Tuning a nanobody against a bacterial DUF5615 protein

The starting nanobody uses all three CDR loops to meet its target, a bacterial DUF5615 domain-containing protein. Every structure and binding outcome here is a computed prediction, with no measurement behind it.

Target sequence: MTIKFQADNDLNQIIISAVKRRDAAMDFQTAYASGLHGLSDPEVLAIAARDGCILVTHDLKTMPVHFARFLAEQTSSGVILVPQRLSIGEIVDGLSLIWRASSAEKWQNRIAPLPL

Starting nanobody: QVQLVESGGGLVQAGDSLRLSCAASGRNTILLIMAWFRQAPGKEREFVAAIAIFIDRTYYADSVRGRFTISKDNAKNTVNLRMNSLKSEDTAIYYCAASRSFTANIRTWLSNVDYWGQGTQVTVSS

Numbering runs sequentially along each chain rather than following an antibody scheme. In CDR3, F102 pairs backbones with the target's strand residue I111, while R100, S101 and T103 touch the surrounding stretch. CDR2's F54 and I55 lie on the target helix carrying V65 and A68. CDR1's N28, I30 and L32 reach target R85, L60, P113 and I111. Each round mutates the working design, the best nanobody so far.

Q: What do N28E and F102W do? N28 hydrogen-bonds to target R85, and F102 packs against target F67 and I111.

A: The pair is predicted to strengthen binding and is kept. E28 forms a salt bridge with R85. W102 preserves the old contacts and adds target A68 and L71, so its larger ring may fill this hydrophobic patch better. Either mutation could be responsible.

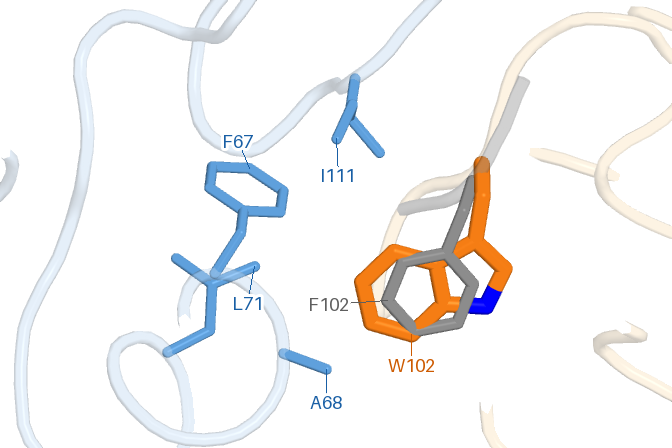
F102W beside target F67, A68, L71 and I111, with the old side chain gray, the new one orange and target residues blue. In every panel, a dashed line is a polar contact in that particular model; the text counts only contacts that most of the models share.

Q: How about I30T with R100G? I30 touches target L60 and P113. R100 hydrogen-bonds to the backbone of target P113 and P115 and lies against P113 and L116.

A: Computed binding goes down. T30 loses L60, and G100 only grazes the target. Shrinking these side chains probably gives up useful packing and hydrogen bonds.

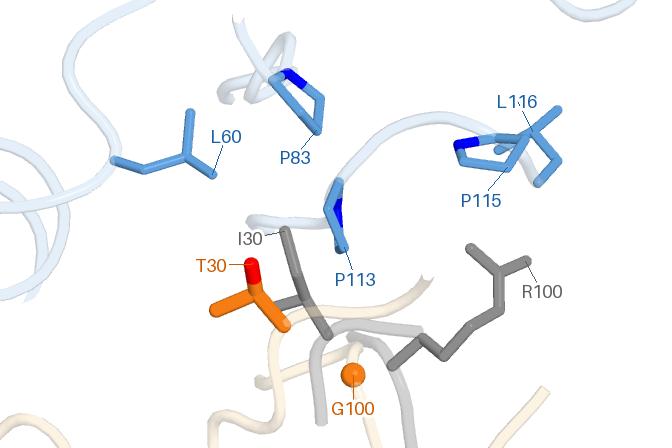
R100G and I30T with target L60, P83, P113, P115 and L116.

Q: What happens with E28H and L32I? E28 pairs with target R85, and L32 rests on target I111.

A: This version is predicted to bind more weakly. H28 still hydrogen-bonds to R85 but lacks the salt bridge, and I32 loses I111. Isoleucine branches closer to the backbone than leucine, which may spoil its reach.

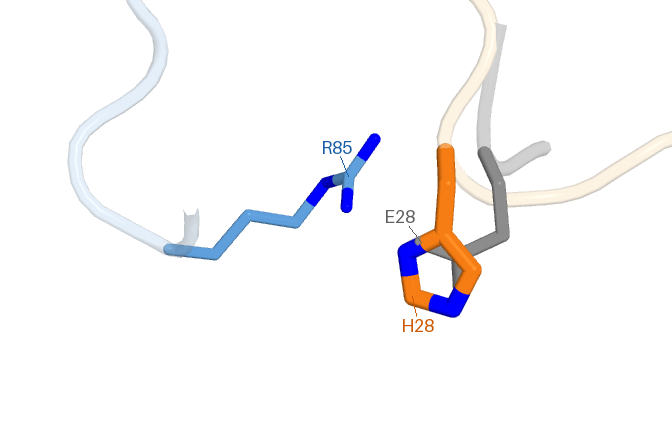
E28H next to target R85.

Q: And R100Y with T108Y? R100 holds the target backbone at P113 and P115, while T108 only brushes target R110.

A: Together they are predicted to be harmful. Y100 packs on target A112 and L116 without those hydrogen bonds, Y108 finds no lasting partner, and W102 loses target L71. A ring may be a poor substitute for arginine's hydrogen-bond donors.

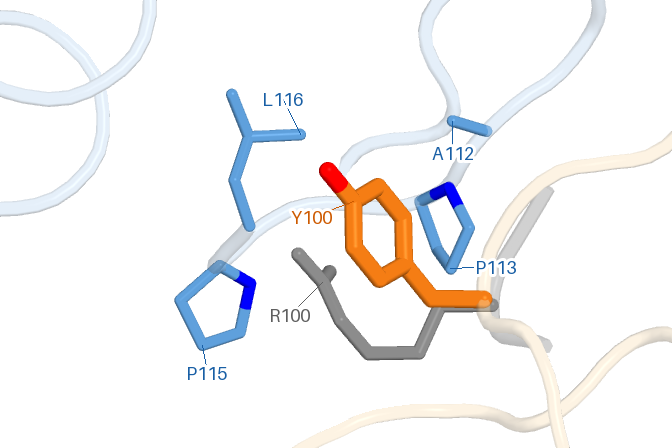
R100Y among target A112, P113, P115 and L116.

Q: What about L31I and T108R? L31 has no consistent target contact, and T108 sits at the edge of target R110.

A: Computed binding goes up, and both join the working design. I31 still has no partner, but R108 hydrogen-bonds to the backbone of target K106 and Q108. Those bonds may outweigh repulsion from nearby R110, though I31 could contribute indirectly.

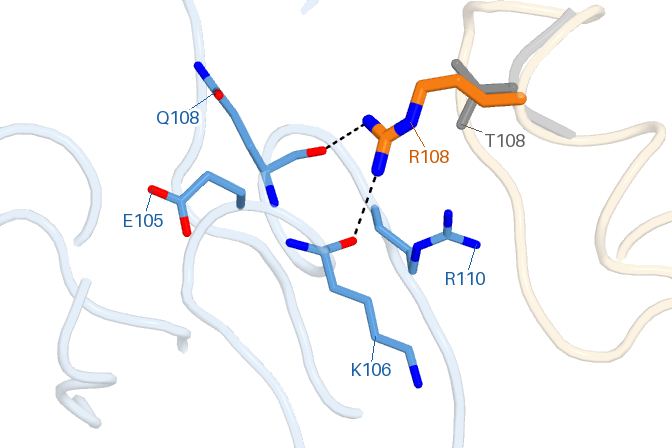
T108R with target E105, K106, Q108 and R110.

Q: Do A52V and N112D matter? A52 has no regular contact, and the nanobody's N112 hardly reaches target R110.

A: They are predicted to be harmless but no help, so neither is kept. D112 gains a salt bridge with R110, and R108 adds a hydrogen bond to target E105's backbone, while V52 finds no partner. The contacts don't explain the lack of gain.

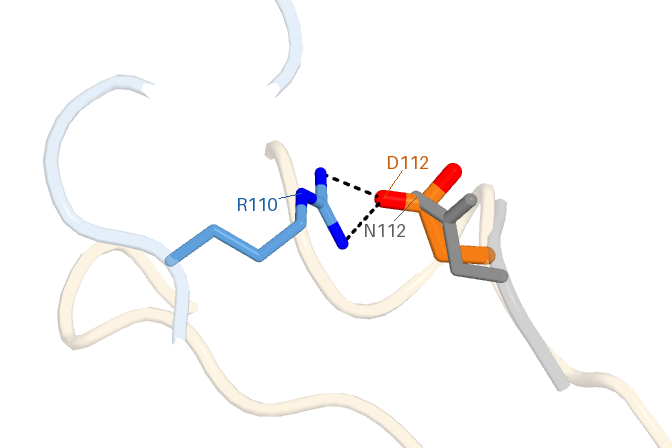
N112D beside target R110.

Q: What comes of E28Y and L32W? E28 makes a backbone hydrogen bond with target R85, and L32 touches target I111.

A: They are predicted to impair binding severely. The nanobody has no reliable modelled placement, so there are no contacts to interpret. Crowding by tryptophan is one possibility.

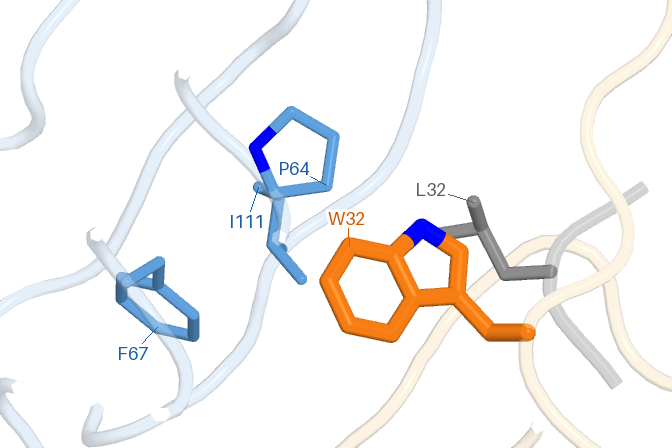
L32W near target P64, F67 and I111.

Q: How do F54L and I55V fare? F54 rests on target P64, and I55 on target V65 and A68.

A: Computed binding drops sharply. L54 keeps P64, but V55 loses V65, and R108 loses its hydrogen bond to target K106. The smaller side chains probably cover the helix less well.

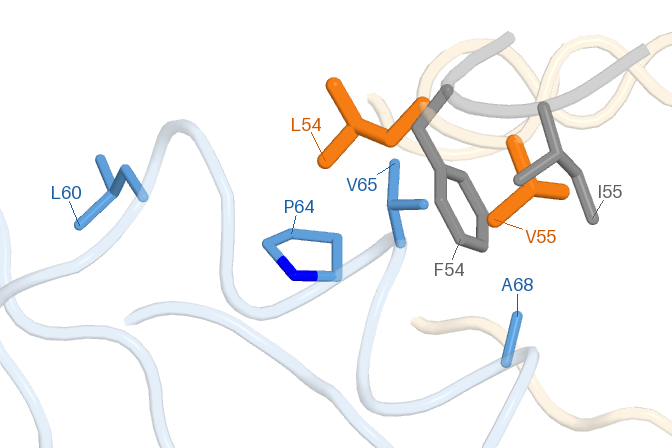
F54L and I55V with target L60, P64, V65 and A68.

Q: What of R100E with A104T? R100 bonds to the backbone of target P113 and P115, while A104 skims target N109.

A: The pair is predicted to weaken binding. E100 still touches P113 but cannot donate hydrogen bonds as arginine does, a plausible cost. T104 reaches target L71 and other contacts appear, while I30 loses target P113 and L32 loses target I111.

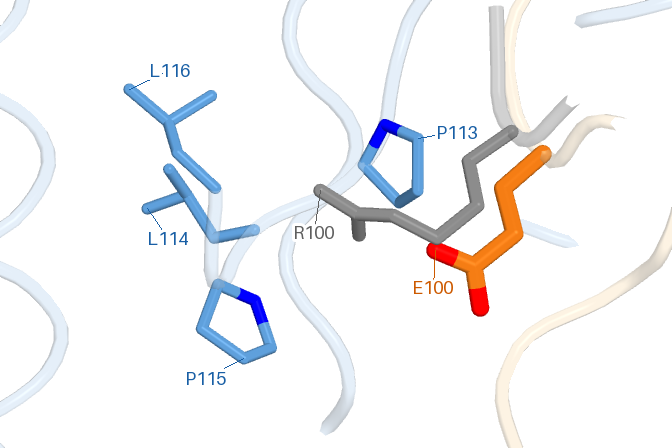
R100E alongside target P113, L114, P115 and L116.

Q: Where do L32Y and S101I lead? L32 packs against target I111. S101 hydrogen-bonds to target R110 and touches target A112.

A: The result is predicted to bind far more weakly, with no trustworthy arrangement of the complex. Added bulk at either position, or the loss of serine's hydroxyl, might be the cause.

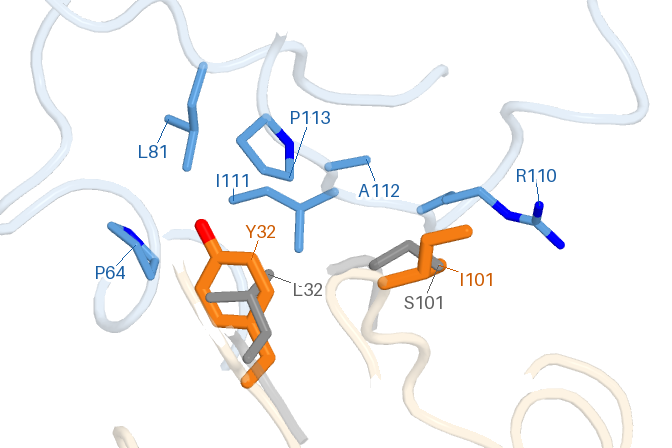
S101I and L32Y with target P64, L81, R110, I111, A112 and P113.

Q: What if A104P accompanies N112D? The nanobody's A104 and N112 make only glancing contact with target N109 and R110, respectively.

A: Computed binding rises greatly, and both are carried forward. P104 packs on target L71, D112 forms a salt bridge with R110, and T103 hydrogen-bonds to N109's backbone. Proline may also stiffen CDR3 in a useful shape. N112D brought no gain beside A52V, which points toward the proline or the combination, though neither is tested alone.

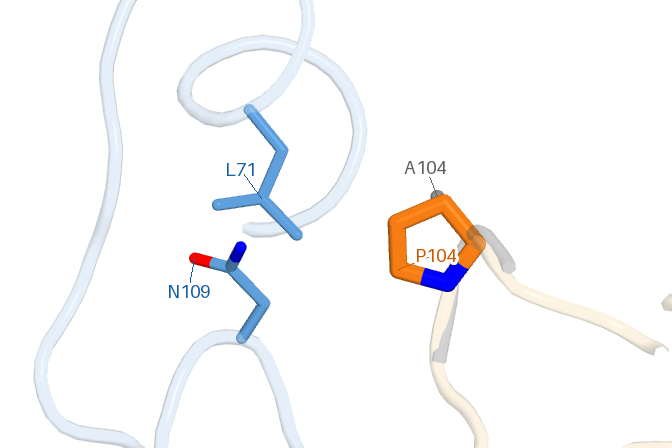
A104P beside target L71 and N109.

Q: What follows from F54L and D112Y? F54 now covers target P64, V65 and A68, and D112 pairs with target R110.

A: They are predicted to impair binding. L54 retains only P64, and Y112 leans on R110 without a salt bridge. S101 and R108 also lose contacts. Reduced helix coverage and the missing negative charge could both matter.

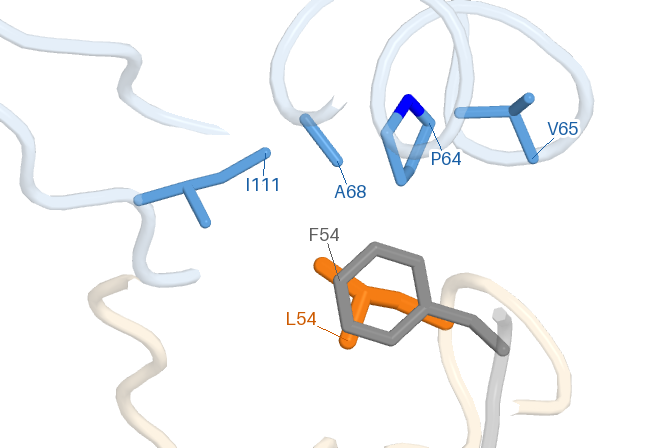
F54L with target P64, V65, A68 and I111.

Q: How does R100Y do with D112N? R100 touches target P113 and bonds to target P115's backbone, while D112 bridges to target R110.

A: The pair is predicted to be very harmful. Y100 packs on target P113 and L116, N112 scarcely meets R110, and F54 loses target V65. Giving up the backbone bond and the salt bridge together likely costs more than the ring recovers.

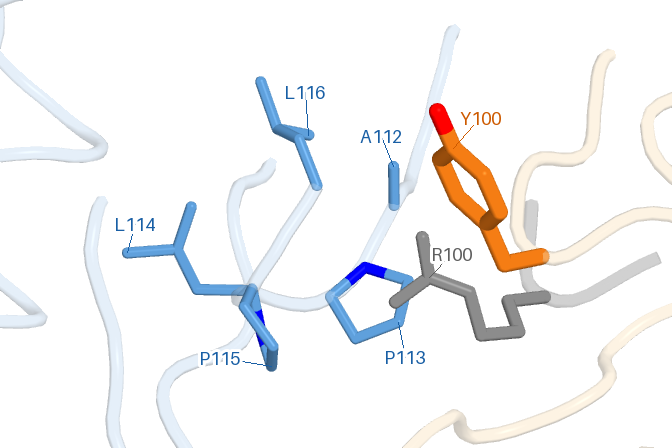
R100Y with target A112, P113, L114, P115 and L116.

Q: What do E28P and W109L do? In the current model, neither E28 nor the nanobody's W109 touches the target consistently.

A: They are predicted to improve binding and enter the working design. Neither new residue gains a partner. T103 trades its hydrogen bond with target N109 for packing, I30 loses target L60, and R108 loses its bond to target K106. These contacts don't explain the gain, which may come from loop shape.

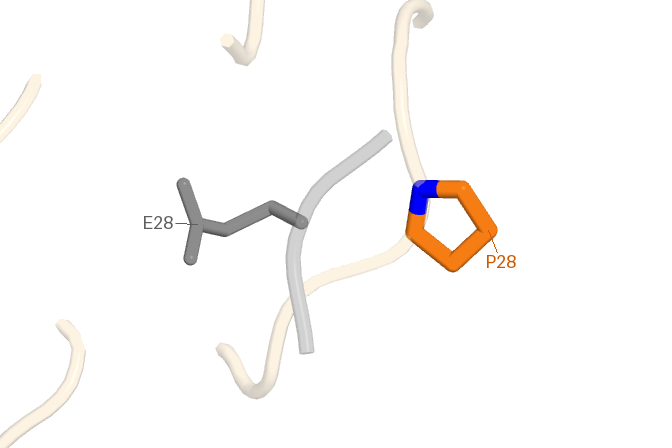
E28P, with no target residue close enough to draw.

Q: What about L32F and D112R? L32 sits on target I111, and D112 pairs with target R110.

A: Computed binding falls. F32 adds target P64 and L81, but R112 puts a positive charge next to R110. Replacing attraction with repulsion may outweigh the extra packing, so phenylalanine's own effect stays unclear.

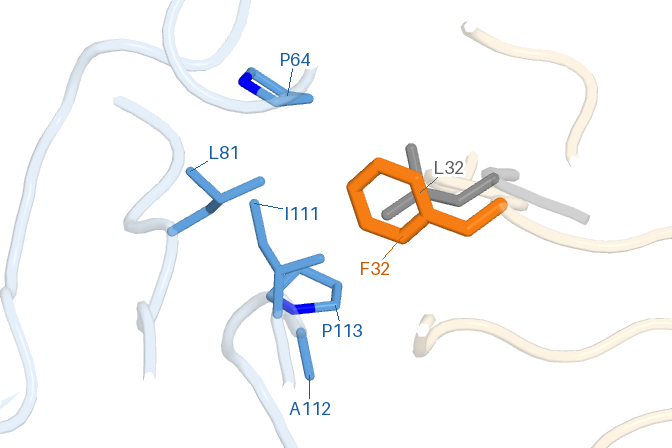
L32F among target P64, L81, I111, A112 and P113.

Q: And R57D with W102I? R57 lightly touches target A68. W102 packs against target F67, A68, L71 and I111 and pairs backbones with I111.

A: This is predicted to weaken binding drastically, leaving no dependable model of the complex. Isoleucine probably cannot fill tryptophan's place, although the charge reversal at 57 may share the blame.

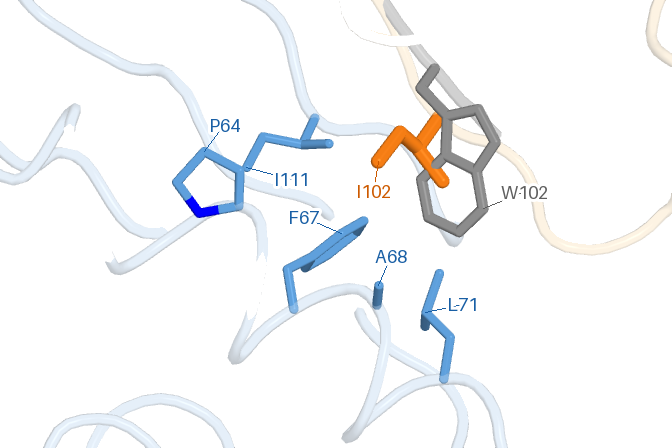
W102I with target P64, F67, A68, L71 and I111.

The best design overall carries N28P, L31I, F102W, A104P, T108R, W109L and N112D. It is predicted to bind much more tightly than the start, with a confidently modelled interface.

Final nanobody: QVQLVESGGGLVQAGDSLRLSCAASGRPTIILIMAWFRQAPGKEREFVAAIAIFIDRTYYADSVRGRFTISKDNAKNTVNLRMNSLKSEDTAIYYCAASRSWTPNIRRLLSDVDYWGQGTQVTVSS

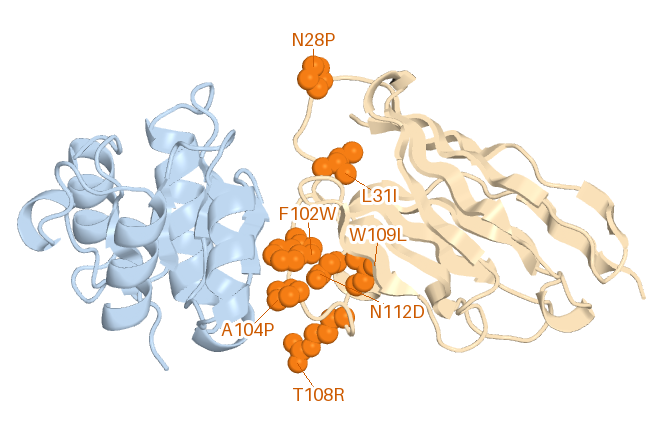
The whole final complex, with the target pale blue, the nanobody pale orange and side chains that differ from the start as orange spheres.

What does this target want? The predictions favor hydrophobic cover for its helix and neighboring strand: a large aromatic at nanobody position 102 against target F67, A68, L71 and I111, proline at 104 against L71, and F54 and I55 over target P64, V65 and A68. The nanobody's I30 and L32 add packing on target P113 and I111. Around that core, they favor arginine at 100 to bond with the target backbone, a small serine at 101, and aspartate at 112 facing target R110. Arginine at 108 also belongs to a favored pair, while the salt bridge to target R85 appears dispensable.

The predictions discourage smaller side chains at 54, 55 and 102, replacing R100, tryptophan or tyrosine at 32, and a positive charge at 112. Since the mutations all come in pairs, each single-position preference remains an inference.